Scientist: An isoleucine lies on a strand of this bacterial PilZ domain-containing protein, just where a nanobody is modelled to sit.

The target is: MAYTGPERRRYPRIDGRFVVSYRLLDDENNVDVTQTKNLSIGGLLFTTNRPFEVGSNIALEIRLPYDRSPIMLICKVVDSREITKNLIYDTRVKFIATDKRHIKTLSQTVDFYLKKGDTK

The starting nanobody is: EVQLQASGGGLVQAGGSLRLSCAASGSSISLMLVAWYRQSPGKERELVAKSSNIITEYADSVKGRFTISNDAAKNTVDLQMNSLKPEDTAVYYCNADVLYRGRMGERIKNVWGQGTQVTVSS

Computed backbone of the complex, before any changes:
């Protein structure tokens, strides 16, 4: 049988630049705004101007085209990697809590973008 | 204002069972990351179980014996404790990180409930 290629991640990821606002869970006053590089139903990669410690909790709000309300998430930092010295970091988080209804919206968004990538 | 009330503690013999309940008011448990902690005298508070609509996690010492579950209709997060041992004796507390909306976007608050005593006799 033909090799179908391994899925190396737990969930499919879509490339997409979605606006996010975020803060450390413990720091209500330092909200920043940036955008994602990719998104899955389990996490996202976004651009930050500083590194974050692995295991840090982040409160994050993302605006997706299929939801009139922002999606509110509690996330945990999995990785934060320097891309441009002292200026640009790729920070990856996994989701650890959100409203049940937002899980459906995330799934629908990912499915929509995967289908666009599969069709011509 | 969000409040949590833990209940269901008591005295039970080793090998027995208890069901603790964390009742939430002021917000839906579907907007919460809820954790059960316990504290024995002279020891630090330790995580027992944590639950949201995304994750369920247990301390190694309770895996297979304790089950955390949600009841949306009652707005409670319950901890079913089976095969209880004397070392499970502690005050049990529930804690939540609560998602709710503020003027400038989402706000998250951390809330503790009052404890409930569990005593396991041999």
């Amino acid at each position: 049988m033909a090799y179908t290629g391994p899925e190396r991640r737990r969930y499919p990821r879509i490339d997409g630049r979605f606006v996010v606002s975020y803060r450390l869970l413990d720091d209500e006053n330092n909200v920043d705004v940036t955008q994602t590089k990719n998104l899955s139903i389990g996490g996202l990669l976004f651009t930050t101007n500083r590194p974050f410690e692995v295991g840090s909790n982040i409160a994050l709000e993302i605006r997706l085209p299929y939801d009139r309300s922002p999606i509110m998430l509690i996330c945990k930092v999995v990785d934060s990697r320097e891309i441009t010295k002292n200026l640009i970091y790729d920070t990856r988080v996994k989701f650890i809590a959100t409203d049940k209804r937002h899980i459906k919206t995330l799934s629908q968004t990912v499915d929509f973008y995967l289908k666009k990538g599969d069709t011509k | 204002e969000v409040q949590l009330q833990a209940s269901g503690g008591g005295l039970v013999q080793a090998g027995g069972s208890l069901r603790l309940s964390c009742a939430a008011s002021g917000s839906s448990i579907s907007l919460m990351l809820v954790a059960w902690y316990r504290q024995s005298p002279g020891k630090e508070r330790e995580l027992v179980a944590k639950s949201s609509n995304i994750i369920t996690e247990y301390a190694d010492s309770v895996k297979g014996r304790f089950t955390i579950s949600n009841d949306a209709a009652k707005n409670t997060v319950d901890l079913q404790m089976n095969s209880l041992k004397p070392e499970d004796t502690a005050v049990y507390y529930c804690n939540a990180d609560v998602l709710y909306r503020g003027r400038m976007g989402e706000r998250i608050k951390n809330v503790w409930g009052q404890g409930t005593q569990v005593t396991v006799s041999s």

Colleague: All structures and outcomes here are computed, and none is measured. Numbering runs sequentially along each chain, without an antibody scheme.

Scientist: That isoleucine is target Ile96, and binder Ile55 in CDR2 rests against it. How does Ile55Glu look for binding?

Colleague: Poor: predicted binding deteriorates, with no reliable pose. A charged carboxylate probably makes a bad partner for that nonpolar side chain.

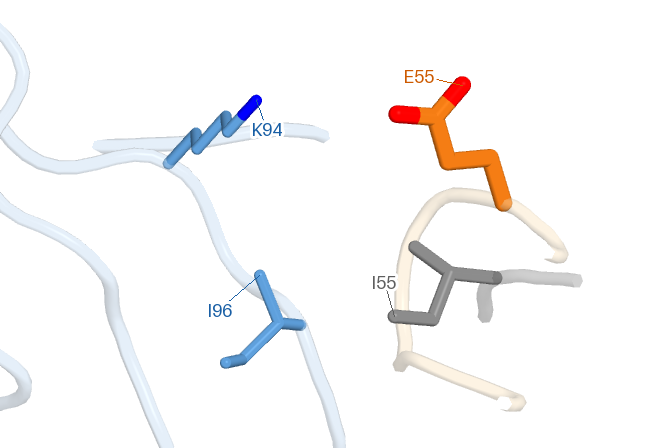
Ile55Glu is overlaid on the earlier pose near target Lys94 and Ile96, with the old side chain gray, the new orange and target residues blue. Throughout, dashed lines are the polar contacts of just the one model drawn; the text follows the consensus of the predictions, so the two can differ.

Scientist: Binder Ser52 hydrogen-bonds to target Ile96's backbone and touches Ala97, while CDR3's Leu99 meets target Ile74 and Thr98. Would binding be better or worse after Ser52Ile+Leu99Ser?

Colleague: Worse, the prediction says, and placement becomes uncertain. Losing either the hydroxyl or the leucine's packing could explain it.

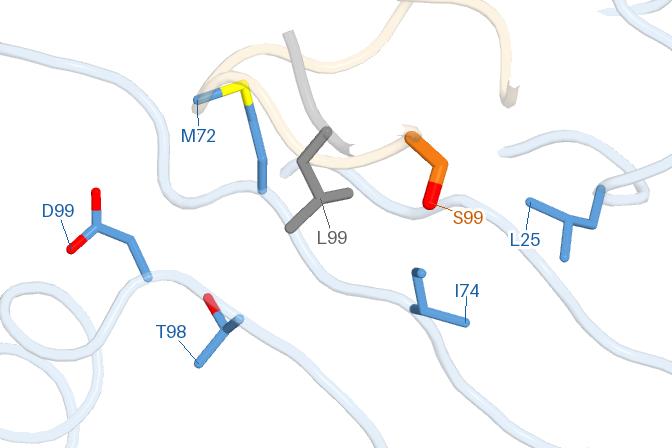
Leu99Ser is overlaid on the earlier pose near target Met72, Ile74 and Thr98.

Scientist: At those same positions, is Ser52Gly+Leu99Met a stronger binder than the starting design?

Colleague: No, it is predicted weaker, with no convincing pose. Methionine stays nonpolar, but glycine also lacks the hydroxyl, a possible common cause.

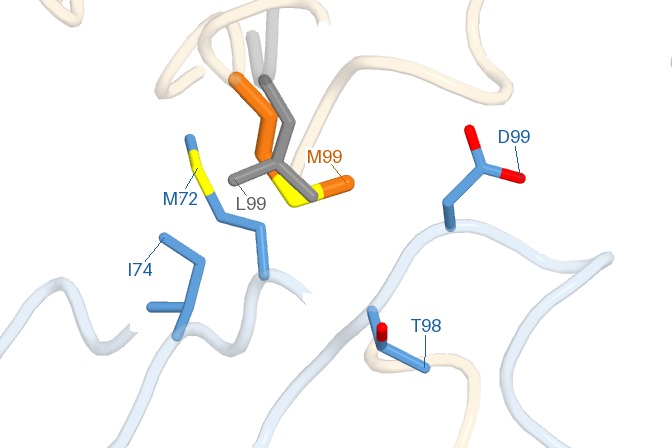
Leu99Met is shown with target Met72, Ile74 and Thr98.

Scientist: CDR1's Leu33 only grazes target Ile74, Ile96 and Ala97. If the binder carried Leu33Gln+Leu99Met, would binding get stronger?

Colleague: No, it should weaken, and docking is again unresolved. A polar amide may suit this greasy patch poorly, though methionine could also be responsible.

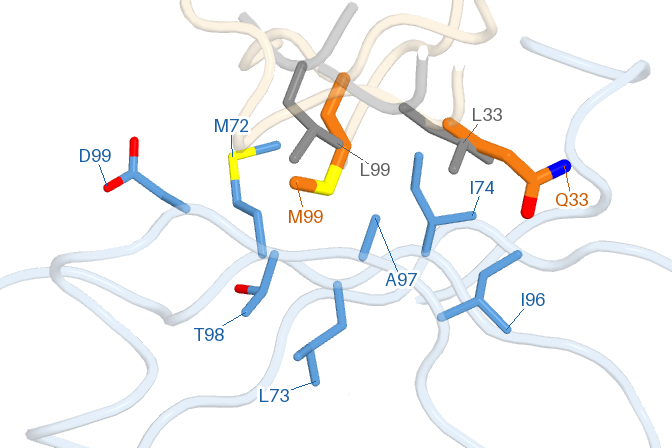
Leu33Gln+Leu99Met is shown with target Ile74, Ile96 and Ala97.

Scientist: In CDR1, Leu31 touches target Asp99 and Met32 has no lasting contact. Does Leu31Met+Met32Leu do anything to binding?

Colleague: Yes, it greatly strengthens predicted binding, giving the best design so far. Met31 makes no consistent contact, but Leu32 nestles against target Ile74, Thr98 and Asp99. Binder Asp97 gains target Ile74 as binder Leu99 loses it, and binder Asn53 adds packing against target Thr98 and Lys100. The branched leucine plausibly anchors the loop, although neither mutation is isolated.

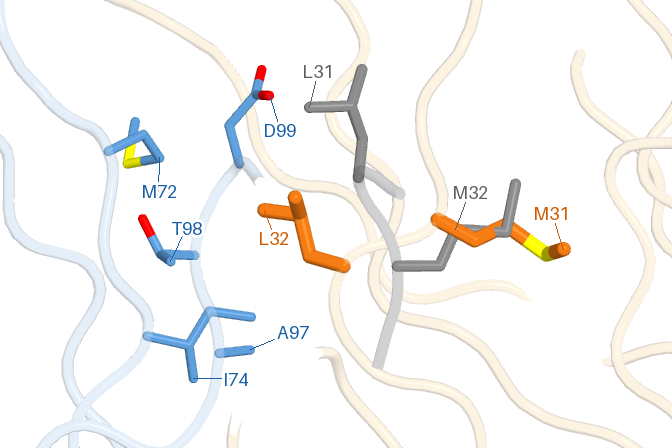
Leu31Met+Met32Leu is shown with target Ile74, Thr98 and Asp99.

Scientist: Binder Asn53 also hydrogen-bonds to target Thr98's backbone. How does Leu32Met+Asn53Asp look on this new background?

Colleague: Very poor: predicted binding drops sharply, leaving no dependable pose. Aspartate lacks asparagine's side-chain donor, and methionine may undo the leucine's fit.

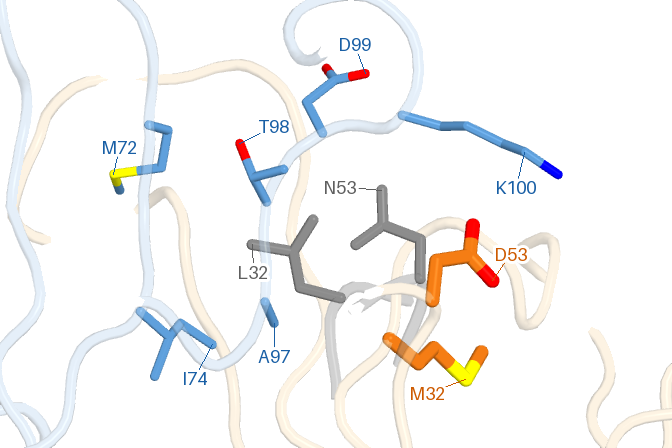
Leu32Met+Asn53Asp is shown with target Ile74, Thr98 and Lys100.

Scientist: Would binding be better or worse after Leu32Glu+Ser52Asn, replacing that leucine and the serine bonded to target Ile96?

Colleague: Far worse, by prediction, with no settled placement. Glutamate would approach the like charge of target Asp99, and asparagine may crowd the serine's spot.

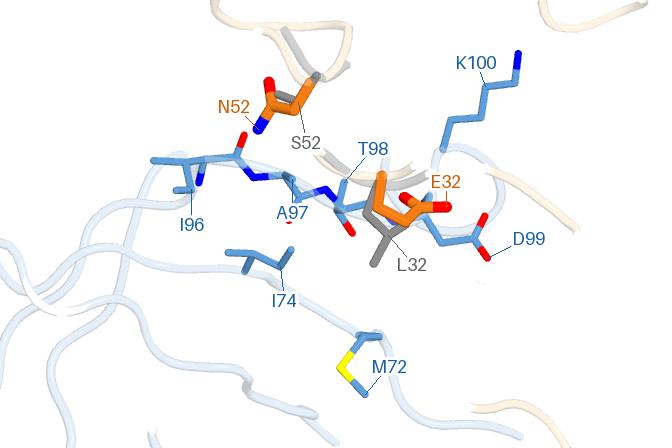
Leu32Glu+Ser52Asn is overlaid on the earlier pose near target Ile74, Ile96 and Asp99.

Scientist: Changing only that serine, is Ser52Asp stronger than the best design so far?

Colleague: No, it is predicted much weaker, without a trustworthy pose. Here position 52 alone is responsible, probably because a small hydroxyl fits against the target backbone better than a carboxylate.

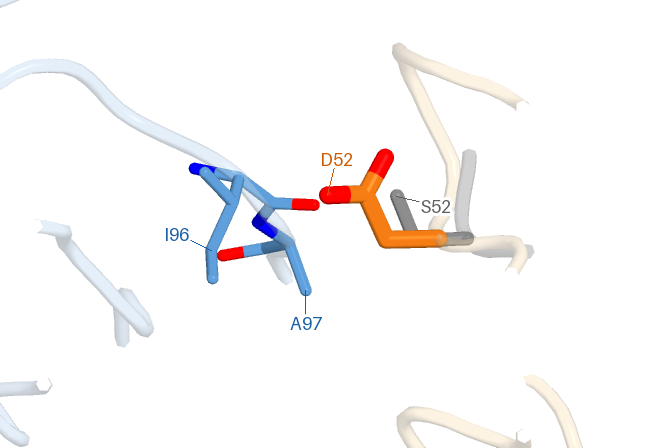
Ser52Asp is overlaid on the earlier pose near target Ile96 and Ala97.

Scientist: CDR3's Asn110 has no stable target contact. With Asn110Ser, would binding get stronger?

Colleague: Yes, it is predicted to, and this becomes the best design so far. Ser110 also stays clear of the target, while binder Asn53 loses its packing against target Thr98 and Lys100, and binder Ile54 loses Thr98. The contacts don't explain the gain.

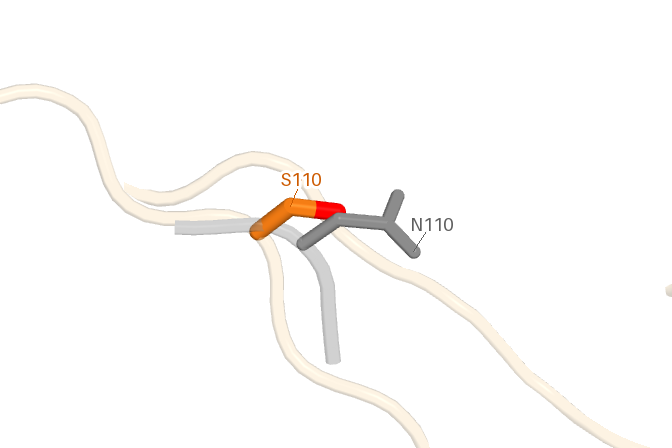
Asn110Ser is shown with no target residue close enough to draw.

Scientist: CDR2's Ile54 lies against target Phe95, Ile96 and Ala97, and binder Leu32 still meets target Ile74. Does Leu32Ala+Ile54Leu affect binding?

Colleague: Yes, it severely weakens predicted binding, and the pose is uncertain. Alanine may leave a gap, while leucine's different branching may fit the strand less well.

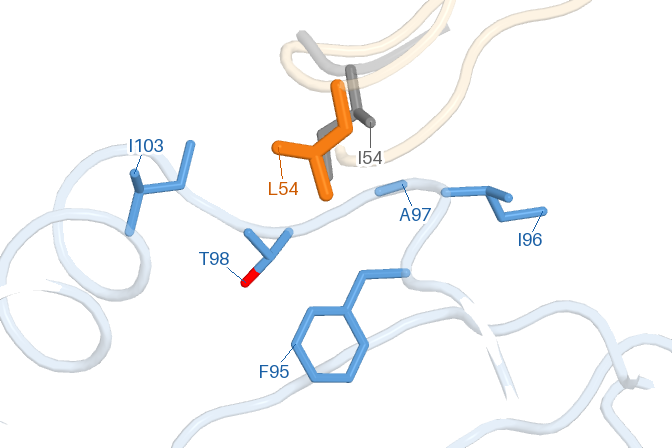
Ile54Leu is shown with target Phe95, Ile96 and Ala97.

Scientist: CDR1's Ser30 just brushes target Asp99, which binder Leu32 also contacts. How does Ser30Gly+Leu32Arg look?

Colleague: Predicted binding deteriorates badly, with no credible pose. Arginine could in principle pair with the aspartate, but may be too long and polar beside target Ile74. Glycine might also loosen the loop.

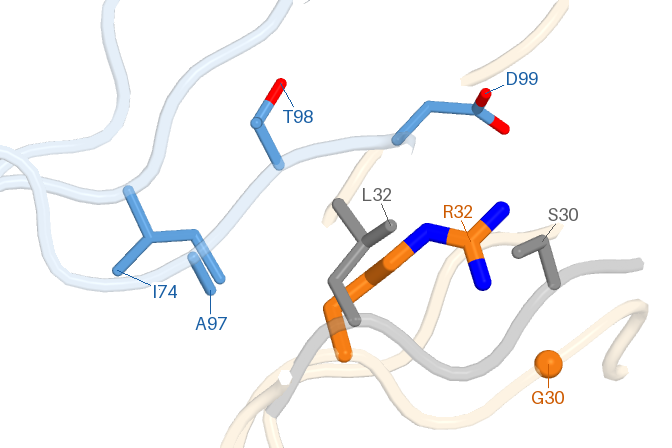
Ser30Gly+Leu32Arg is shown with target Ile74, Thr98 and Asp99.

Scientist: Back at the residue against target Phe95, would binding be better or worse after Ile54Phe?

Colleague: Worse, apparently, in the model. The ring keeps the old contacts and adds target Thr98 and Ile103, so touching more isn't enough. Isoleucine's compact shape may simply fit better.

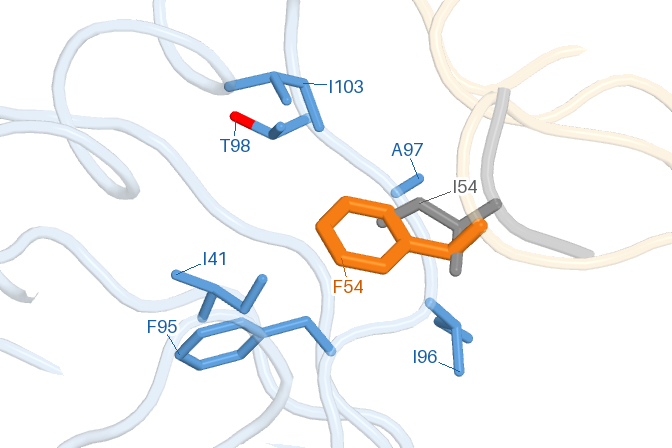
Ile54Phe is shown with target Phe95, Ile96, Thr98 and Ile103.

Scientist: Binder Ser30 skims target Asp99, and CDR3's Met104 makes no regular contact. Is Ser30Thr+Met104Gly a stronger binder?

Colleague: Yes, it is predicted stronger and becomes the best design so far. Thr30 still only skims the aspartate and Gly104 adds no contact, so the cause is unclear.

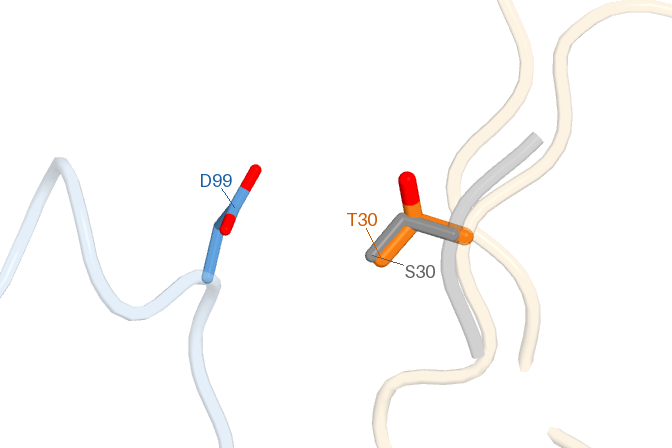
Ser30Thr is shown with target Asp99.

Scientist: Binder Asn53 bonds to target Thr98's backbone, and CDR3's Asp97 touches target Ile74. With Asn53Asp+Asp97Leu, would binding get stronger?

Colleague: No, it is expected to weaken. Asp53 contacts target Lys100 but loses the hydrogen bond. Leu97 reaches target Leu25 and Ile74, yet binder Leu33 and Ile108 lose Ile74, and Ile108 loses its backbone bond to target Arg23. Either the missing donor or displaced neighbours could matter.

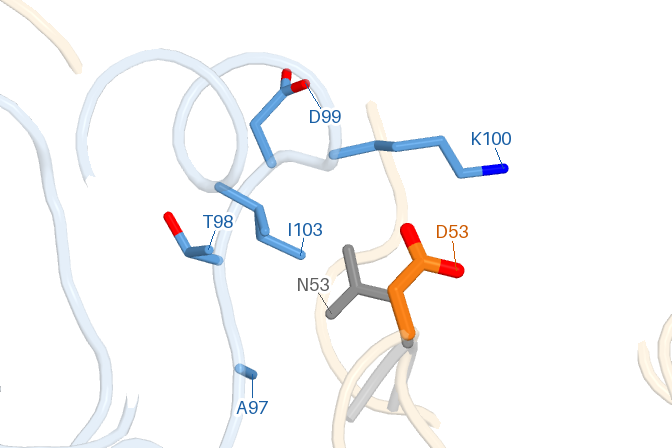
Asn53Asp is shown with target Thr98, Asp99 and Lys100.

Scientist: Binder Ile55 meets target Ile96, while CDR3's Ile108 bonds to target Arg23 and touches Met72 and Ile74. Does Ile55Trp+Ile108Val affect binding?

Colleague: Yes, it greatly weakens predicted binding. Trp55 keeps target Ile96, and binder Ile54 gains target Ile103. The shorter Val108 keeps target Arg23 and Met72 but misses Ile74. That gap or tryptophan's bulk may be the cost.

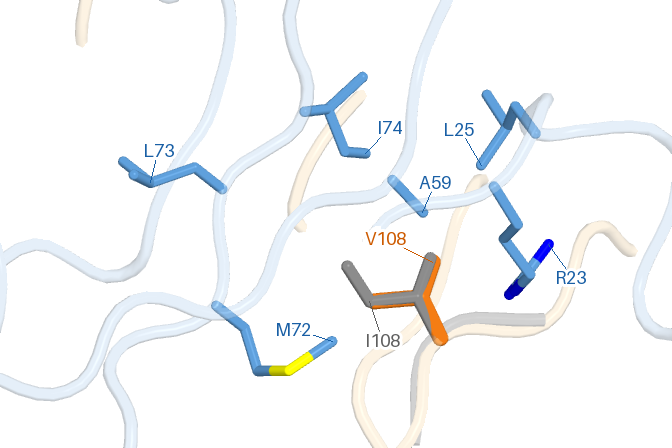
Ile108Val is shown with target Arg23, Met72 and Ile74.

Scientist: Binder Thr30 grazes target Asp99, and Leu32 sits against target Ile74, Thr98 and Asp99. How does Thr30Ser+Leu32Met look?

Colleague: Predicted binding falls steeply, with no secure pose. Earlier designs docked well with Ser30, so losing the leucine seems the likelier cause.

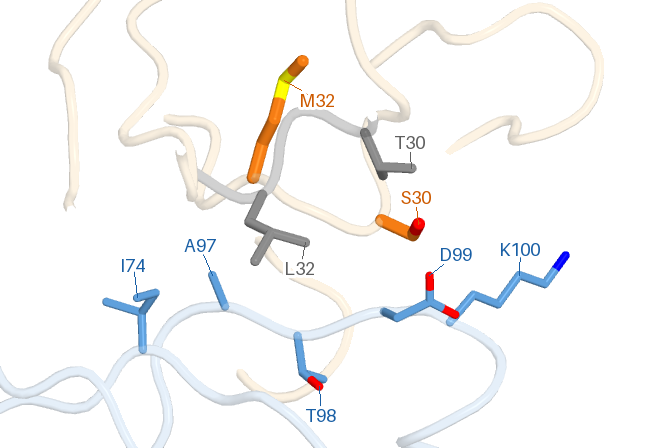
Thr30Ser+Leu32Met is shown with target Ile74, Thr98 and Asp99.

Scientist: CDR1's Ser28 has no persistent target contact. Would binding be better or worse after Ser28Gly?

Colleague: Neither, it should be similar. Glycine makes no contact either, so probably little is at stake. The best design so far keeps serine.

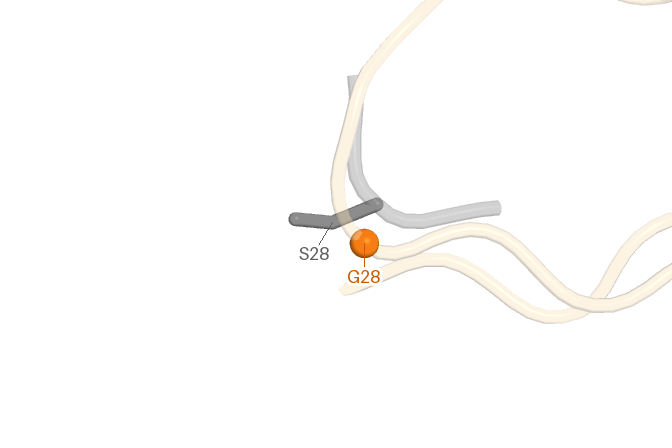
Ser28Gly is shown with no target residue close enough to draw.

Scientist: Which design comes out best overall?

Colleague: The one carrying Ser30Thr+Leu31Met+Met32Leu+Met104Gly+Asn110Ser. It is predicted to bind far better than the start, with moderate confidence in its interface.

Its sequence is: EVQLQASGGGLVQAGGSLRLSCAASGSSITMLLVAWYRQSPGKERELVAKSSNIITEYADSVKGRFTISNDAAKNTVDLQMNSLKPEDTAVYYCNADVLYRGRGGERIKSVWGQGTQVTVSS

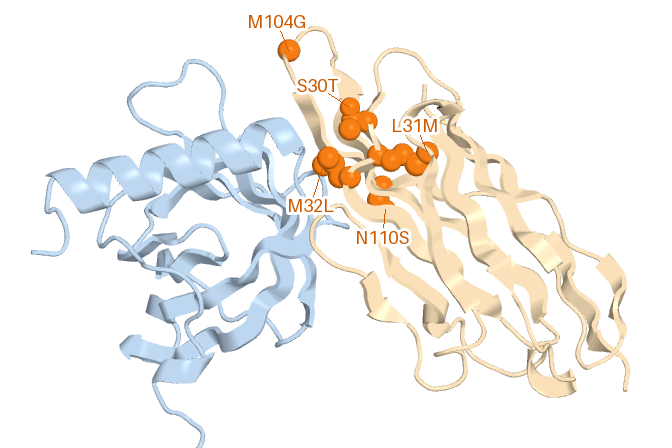
The final complex shows the target pale blue, the binder pale orange and the changed side chains as orange spheres.

Scientist: What does this target want from a binder?

Colleague: The predictions favor branched nonpolar side chains around target Ile74 and Met72, supplied by binder Leu32, Leu33, Leu99 and Ile108. Along the target stretch from Phe95 to Thr98, they favor isoleucines at binder positions 54 and 55, with small, neutral Ser52 and Asn53 bonding to the backbone. Binder Ile108's backbone also bonds to target Arg23, and binder Glu106 forms a salt bridge with target Arg101, though that pairing is never varied.

They argue against acids at binder positions 52 and 55, and against an aromatic ring at 54. Replacing Leu32 also looks risky, although every such variant carries a second mutation. Positions without target contacts, such as binder 110, can still improve predicted binding.